# Reworking a Minibinder for a Pentapeptide Repeat Protein

The target is a pentapeptide repeat-containing protein from Halococcaceae, possibly one domain of a longer chain.

Target sequence: MDGAYLPNVSIGSSLSFADCTLRNACLTNATLRNADCSRADLSRANCTGCDFSDSVLDATCLDRATLDGADLSHVSGAEVTLVGATLVGADLSHARFEDADLSDAD

Starting binder sequence: QSPEGAAEIALELKESNLRRIDEAGLGDKNDQTIRDIRDIFDDLVEKAKKGEDAAKALDDAADKIKAKLKNRPEIRKLILKD

Folding the sequences together gives this model.
Amino acid sequence: MDGAYLPNVSIGSSLSFADCTLRNACLTNATLRNADCSRADLSRANCTGCDFSDSVLDATCLDRATLDGADLSHVSGAEVTLVGATLVGADLSHARFEDADLSDAD
Amino acid sequence: QSPEGAAEIALELKESNLRRIDEAGLGDKNDQTIRDIRDIFDDLVEKAKKGEDAAKALDDAADKIKAKLKNRPEIRKLILKD
């Protein structure tokens, strides 16, 4: 599943993405609004411009991910890790990141 | 964009959700509901491989799964977000 390439896909389906492994995935401009991504591994994924609004990212690994321009508004992100991630221009309005690790994040 | 990439996500959805059902002790292979869900995921994977609209395919699969789980809330809560 590593290295999946899915730019511009709308995947905000009711189906749970919990526990999915999507390392190095290309998800540029994907829509994952109101998605359950709990415990998913999105390390090194390219999420440039992704819409994660209203999603659950609890314990999701986004280390080294690119989230530039992503919409992370209203996200639940308890224990999310974003070590080394980039978030230039990302929208974090009303996001909750309890116990998050943002070490070296931009 | 890529049918291969969409198929990989569809497969990961299938594997992760069926595993979650199994880990909850609800994955009896003789359970017709579990068989139906597996078939719906298999159809999703095939549509992704053929390059069909991934978003539409995911929504259709979710709708079919919702219908199959109408009377199985113990399974529904594991693989569907409200």

Every structure and every outcome below is a computer prediction; no assay has tested any of these designs.

## Step 1: A6L + E12Q + L80F

The parent, meaning the best design so far, is here the starting binder. Two edits fall on its helix 1. A6 only grazes the target's Y5 and L6, while E12 packs against the target's M1, C20 and T21 and hydrogen-bonds to the backbone of T21. The third edit is in the loop at the binder's far end, where L80 rests on the target's S14 and L15.

Introduced into the parent, A6L + E12Q + L80F is predicted to produce a loss in binding to the target. The model finds no reliable placement for the variant, so there are no new contacts to read. Two of the edits add bulk and the third removes a charge, but nothing here separates their effects. The parent stays as it was.

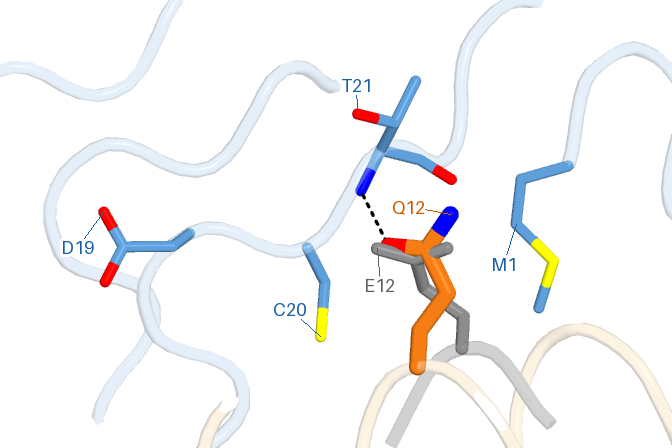
Close-up of E12Q near the target's M1, D19, C20 and T21, with the old side chain in gray, the new one in orange and the target's residues in blue. The close-ups each come from a single predicted structure, whose polar contacts are dashed; some don't hold up in repeat predictions, and the text doesn't count them.

## Step 2: I65W

I65 sits on the binder's helix 3, where it makes only light contact with the target's L15. The edit swaps a medium-sized nonpolar side chain for the largest aromatic one.

Carrying I65W, the binder is predicted to bind far worse than the parent. Once again the model cannot place the variant with confidence. This edit stands alone, so the drop belongs to it, and tryptophan's size is the likely reason: a spot that suits isoleucine may have no room for two fused rings. I65 is kept.

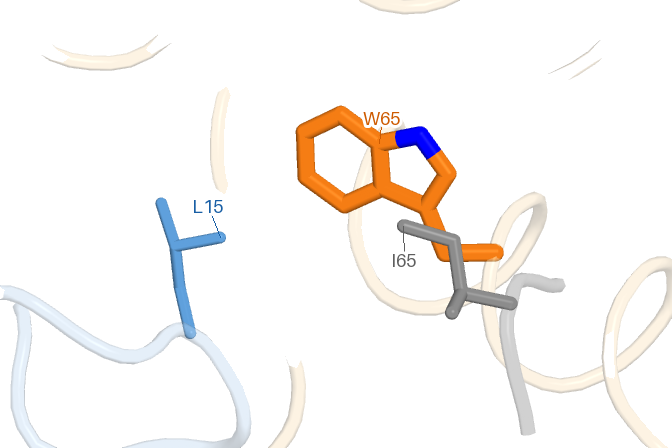
Close-up of I65W beside the target's L15.

## Step 3: S16A

S16 lies on helix 1 and lightly touches the target's A18, D19 and C20. Alanine is about the same size but has no hydroxyl.

Binding strength for the S16A variant seems higher than for the parent, as far as the model can tell. A16 now packs more firmly against the target's D19 and C20. A plausible reading is that a small nonpolar group suits this close contact better than a polar one. S16A is carried forward.

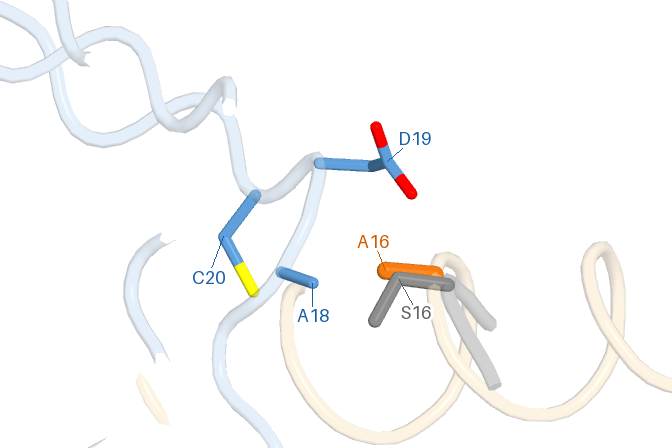
Close-up of S16A against the target's A18, D19 and C20.

## Step 4: D59N

D59 is on helix 3 and just reaches the target's V9. Asparagine has nearly the same shape but carries no charge.

The predicted affinity conferred by D59N trails that of the parent. Yet N59 gains a hydrogen bond to the backbone of the target's S10, which looks like an improvement on paper. The contacts therefore don't explain the result. D59 stays for now.

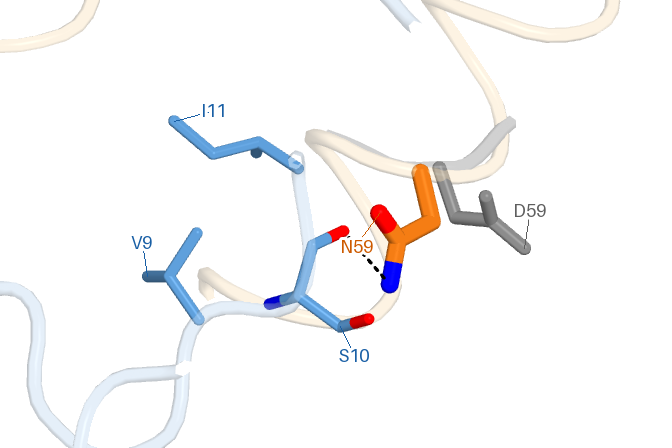
Close-up of D59N near the target's V9, S10 and I11.

## Step 5: E46A + A55S + K81H

E46, on helix 2, has no steady contact with the target. A55, on helix 3, packs against the target's V9. K81, in the end loop, pairs backbone to backbone with the target's S14, hydrogen-bonds to N34 and lies against N34, A35 and D36.

All told, the E46A + A55S + K81H variant is predicted to bind the target more strongly. S55 now hydrogen-bonds to the backbone of the target's S10 and packs on that residue. H81 keeps the backbone pairing and the packing but gives up the hydrogen bond to N34. The new bond from S55 may well help, since serine brings a polar group that alanine lacks, though the three edits were never tested apart. All three are carried forward.

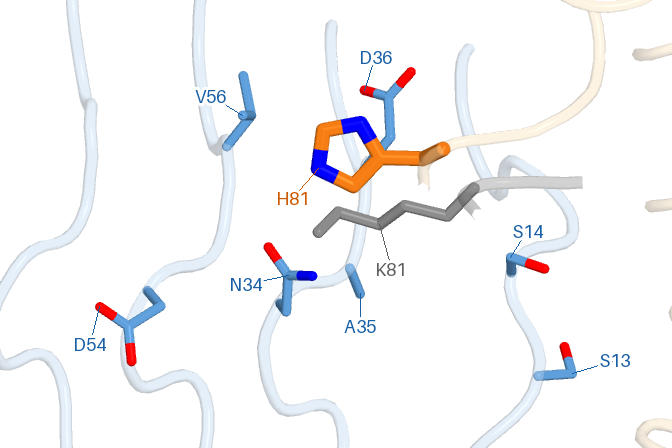
Close-up of K81H among the target's S13, S14, N34, A35, D36, D54 and V56.

## Step 6: Q1M + E12Y + L13Y

Q1, at the very start of the binder, brushes the target's Y5, L6 and P7. On helix 1, E12 packs on the target's C20 and T21 and hydrogen-bonds to the backbone of T21, while its neighbor L13 packs on F17.

The Q1M + E12Y + L13Y variant, set against the parent, is predicted to be a far weaker binder of the target. The model offers no trustworthy pose. Two adjacent tyrosines put a good deal of aromatic bulk where the helix meets the target, and crowding is a reasonable suspicion, but the edits cannot be told apart. None is kept.

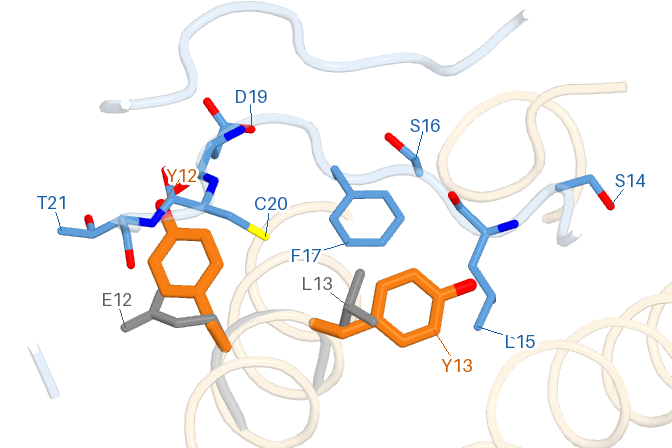
Close-up of E12Y and L13Y, with the variant laid onto the earlier design's pose, near the target's S14, L15, S16, F17, D19, C20 and T21.

## Step 7: I9L + E12S

Both edits are on helix 1. I9 packs against the target's L6 and L22. E12 still packs on C20 and T21 and hydrogen-bonds to the backbone of T21.

Introduced into the parent, I9L + E12S is predicted to produce a gain in binding to the target. L9 keeps both of its partners and adds the target's F17. S12 is shorter and uncharged, yet it holds the hydrogen bond to T21's backbone and the packing on C20. Elsewhere, Q1 now packs on the target's V9 and S2 pairs backbone to backbone with Y5, while E8 lets go of M1. The wider nonpolar contact at L9 probably contributes, but the edits share the credit. Both are carried forward.

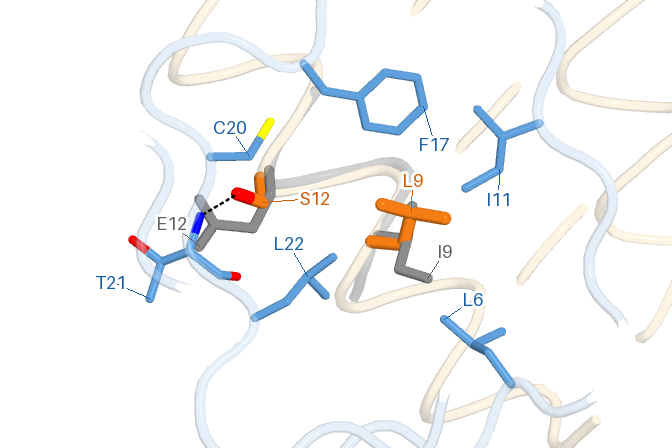
Close-up of I9L and E12S near the target's L6, I11, F17, C20, T21 and L22.

## Step 8: S2A

S2 is in the opening loop of the binder, where its backbone pairs with that of the target's Y5. The edit removes only a hydroxyl.

Carrying S2A, the binder is predicted to bind worse than the parent. The pairing with Y5 disappears, and neighboring Q1 loses its packing on the target's L6 and V9. Because the lost bond belongs to the backbone, the likely cause is a change in how the whole loop lies, not the missing side-chain group itself. S2 is kept.

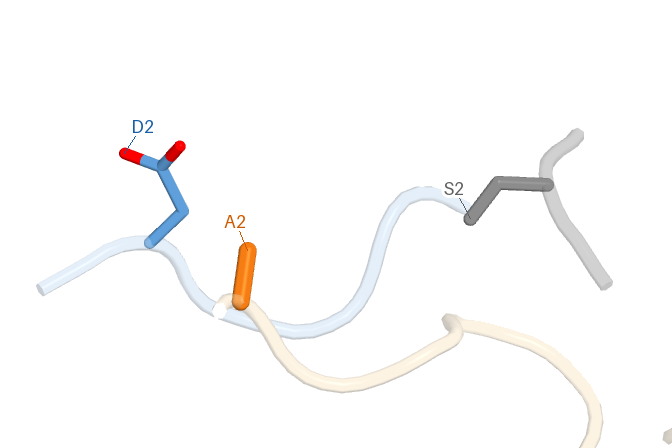
Close-up of S2A near the target's D2, with the old binder laid onto the new pose.

## Step 9: R20E + A54M + L80Y

R20, on helix 1, hydrogen-bonds to the backbone of the target's A18, packs on that residue and forms a salt bridge with D19, though it also sits near the like-charged R39. A54, on helix 3, grazes the target's V9. L80 packs on S14 and L15.

Binding strength for the R20E + A54M + L80Y variant seems far lower than for the parent in the model's estimate. No dependable pose emerges. R20E sets a negative charge against the target's negative D19, a likely source of repulsion, but the other two edits may share the blame. All three are dropped.

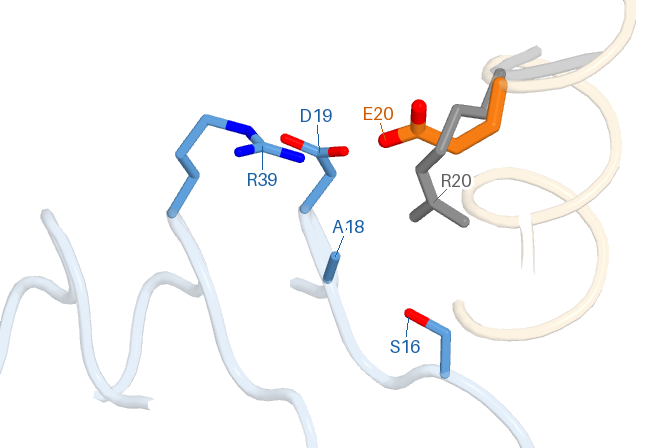
Close-up of R20E, with the variant laid onto the earlier design's pose, near the target's S16, A18, D19 and R39.

## Step 10: A16F + A54F + H81L

A16 packs on the target's D19 and C20, and A54 grazes V9. H81 pairs through its backbone with S14 and lies against N34, A35 and D36.

The predicted affinity conferred by A16F + A54F + H81L falls far below that of the parent. The model settles on no clear arrangement. Two small alanines have become large phenylalanines on the helices, so a clash of size is the simplest guess, with H81L's part unknown. The parent is unchanged.

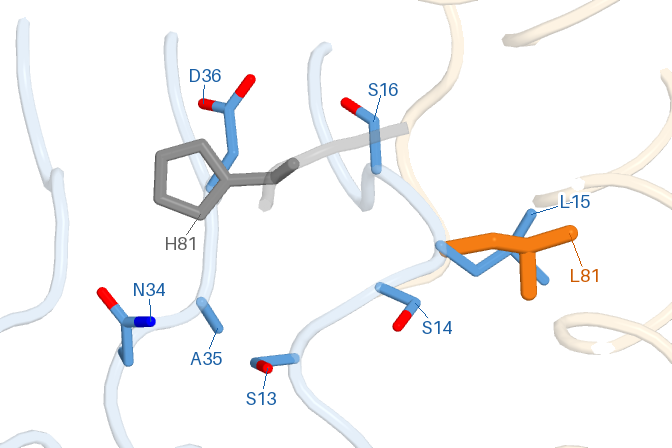
Close-up of H81L, with the variant laid onto the earlier design's pose, near the target's S13, S14, L15, S16, N34, A35 and D36.

## Step 11: S12E + S55A + L80F

Two of these edits restore earlier residues. S12 packs on the target's C20 and hydrogen-bonds to T21's backbone, S55 packs on S10 and hydrogen-bonds to its backbone, and L80 packs on S14 and L15.

All told, the S12E + S55A + L80F variant is predicted to bind the target much more weakly. E12 keeps the old contacts and adds packing on T21, and F80 holds the same two partners as leucine did. A55, however, loses the hydrogen bond to S10 and only grazes V9. That loss is the clearest candidate, though it hardly accounts for so large a drop. None of the edits is kept.

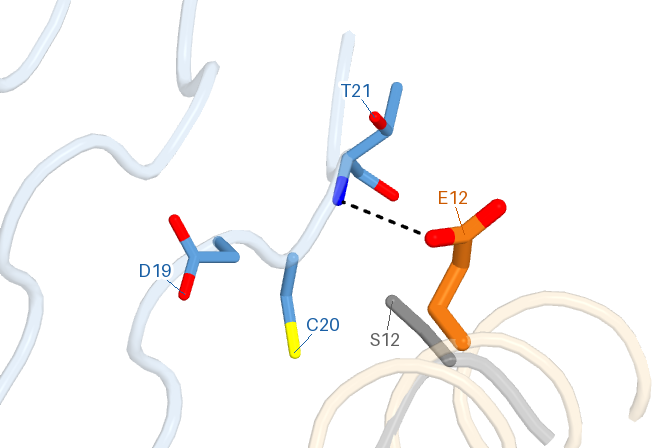
Close-up of S12E near the target's D19, C20 and T21.

## Step 12: L80Y

Here the change at L80, which packs on the target's S14 and L15, is tried by itself.

The L80Y variant, set against the parent, is predicted to be a far weaker binder of the target. Y80 touches the same two residues, and other positions even gain contacts: E8 with M1, L58 with I11, and D59 with the backbone of G12. The only listed loss is K66's hydrogen bond to S14. Tyrosine's larger, more polar side chain may fit poorly here, but the contacts don't show why the drop is so large. L80 is kept.

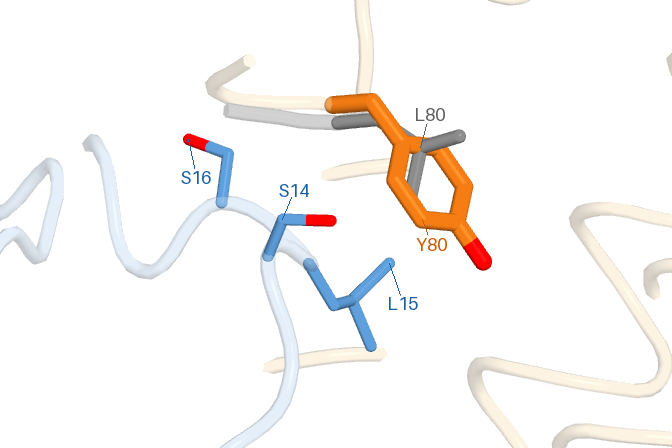
Close-up of L80Y near the target's S14, L15 and S16.

## Step 13: Q1L

Q1 packs on the target's L6 and V9. Leucine is of similar size but nonpolar.

Introduced into the parent, Q1L is predicted to produce a large loss in binding to the target. L1 still packs on L6 but no longer on V9. One lost contact seems too little to explain the outcome, so the cause remains open. Q1 is kept.

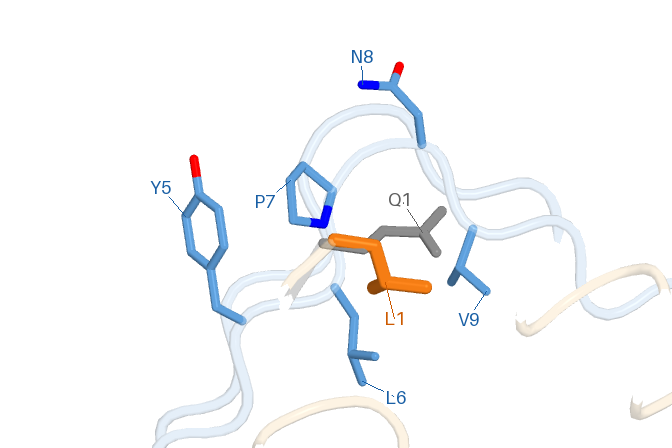
Close-up of Q1L near the target's Y5, L6, P7, N8 and V9.

## Step 14: A16K + A54Q + K66Y

A16 packs on the target's D19 and C20, A54 grazes V9, and K66, on helix 3, hydrogen-bonds to S14.

Carrying A16K + A54Q + K66Y, the binder is predicted to bind far worse than the parent. K16 keeps its partners, and Q54 gains packing on Y5 and a hydrogen bond to its backbone. But Y66 loses the bond to S14, S2 loses its pairing with Y5, and the binder sits differently on the target. The longer side chains may force that shift, though which one does so is unclear. All three edits are dropped.

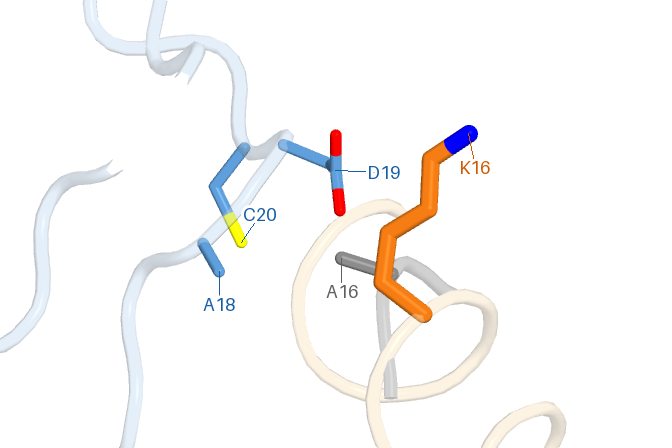
Close-up of A16K near the target's A18, D19 and C20.

## Step 15: S2F + L13T

S2 pairs through its backbone with the target's Y5. L13, on helix 1, packs on F17 and C20.

Binding strength for the S2F + L13T variant seems lower than for the parent, according to the prediction. F2 packs on Y5 but the backbone pairing is gone, and Q1 again loses L6 and V9. T13 keeps F17 and trades C20 for L15. Threonine is smaller and more polar than leucine, which probably weakens this nonpolar contact, but S2F could matter as much. Neither edit is kept.

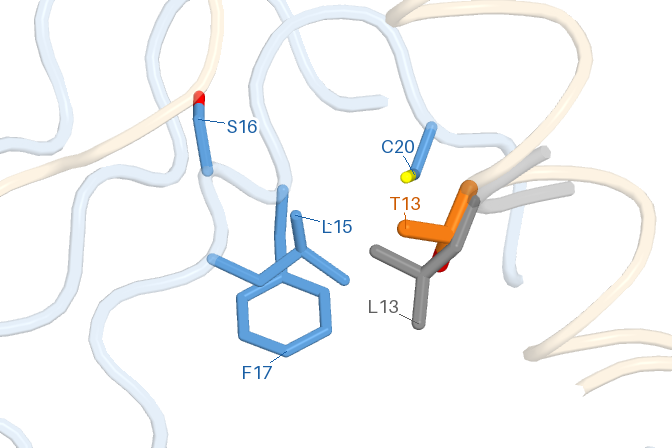
Close-up of L13T near the target's L15, S16, F17 and C20.

## Step 16: L58V

L58 is on helix 3, lightly touching the target's I11 and L15. Valine is slightly smaller and equally nonpolar.

The predicted affinity conferred by L58V exceeds that of the parent. V58 packs properly on I11, and next to it D59 gains hydrogen bonds to S13 and to the backbone of G12. In exchange, Q1 loses V9, K66 loses its bond to S14, and L80 loses S14. The smaller side chain may let the helix sit better here. L58V is carried forward.

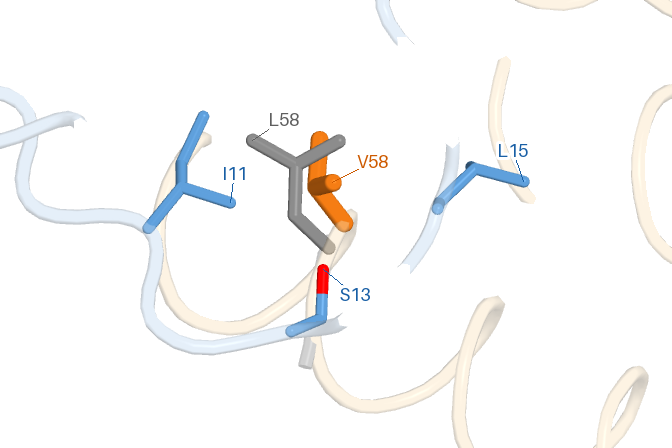
Close-up of L58V near the target's I11, S13 and L15.

## Step 17: S12A + D59N + A62G

S12 packs on the target's C20 and hydrogen-bonds to T21's backbone. D59 now bonds to S13 and to the backbone of G12 and S13. A62, also on helix 3, grazes S13 and L15.

All told, the S12A + D59N + A62G variant is predicted to bind the target more strongly. A12 keeps C20 but gives up the bond to T21. N59 bonds to the backbone of S10, G12 and S13, and G62 touches what A62 did. The extra backbone bond at N59 is a plausible help, though no single edit can claim the gain. All three are carried forward.

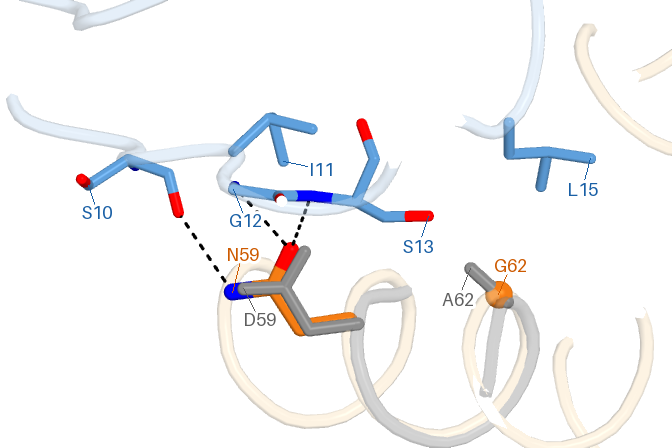
Close-up of D59N and A62G near the target's S10, I11, G12, S13 and L15.

## Step 18: Q1E + L80N

Q1 packs on the target's L6, and L80 packs on L15.

The Q1E + L80N variant, set against the parent, is predicted to be a weaker binder of the target. E1 still packs on L6. N80 gains a hydrogen bond to S14 but loses L15, and trading a nonpolar contact for a polar one is the likelier weakness, although Q1E is not ruled out. The parent stands.

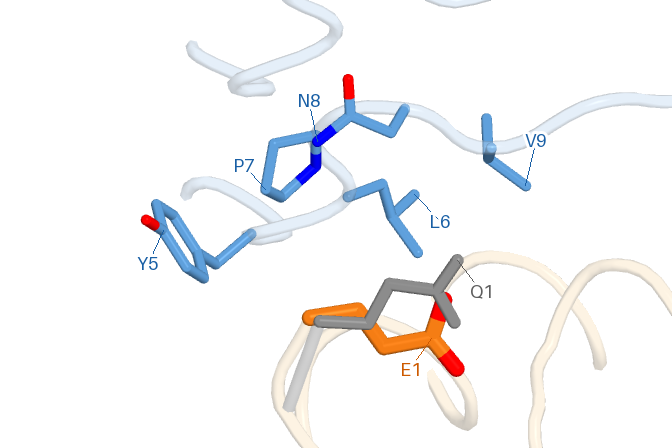
Close-up of Q1E near the target's Y5, L6, P7, N8 and V9.

## The best design

The best design overall is the one from step 17, predicted to bind far better than the starting binder.

Final binder sequence: QSPEGAAELALALKEANLRRIDEAGLGDKNDQTIRDIRDIFDDLVAKAKKGEDASKAVNDAGDKIKAKLKNRPEIRKLILHD

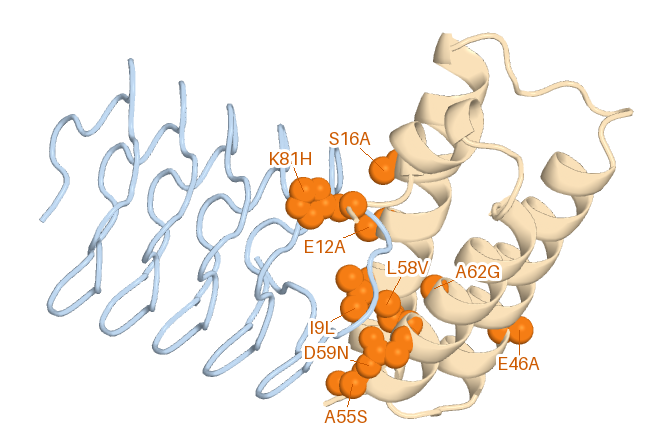
The whole final complex, with the target in pale blue, the binder in pale orange and the side chains that differ from the start shown as orange spheres.

## What this target wants from a binder

The predictions favor a helix 1 that meets the target with modest nonpolar side chains. Leucines at 9 and 13 cover the target's L6, L15, F17, C20 and L22. Position 16 favors alanine: removing serine's hydroxyl helps on its own, while phenylalanine and lysine appear only in losing combinations. Position 12 also seems to prefer something small, though it was never tested alone. R20 is worth keeping for its salt bridge with the target's D19.

On helix 3, fit matters most. Valine at 58 is favored over leucine, and tryptophan at 65 is strongly disfavored. Larger residues at 54 appear only in variants that fare far worse. Serine at 55 looks useful for its bond to the backbone of S10. Asparagine at 59 depends on its surroundings: alone it was predicted to hurt, yet it belongs to a winning set once V58 is in place.

The two ends of the chain need care. Q1 and S2 are best left alone, since even modest single changes there are predicted to cost binding. L80 should stay leucine: tyrosine alone is far worse, and no combination that replaces it does well. Histidine at 81 is a reasonable choice beside N34, A35 and D36.

Above all, the predictions warn against adding bulk to a close-fitting surface, and against judging an edit by its contact list alone.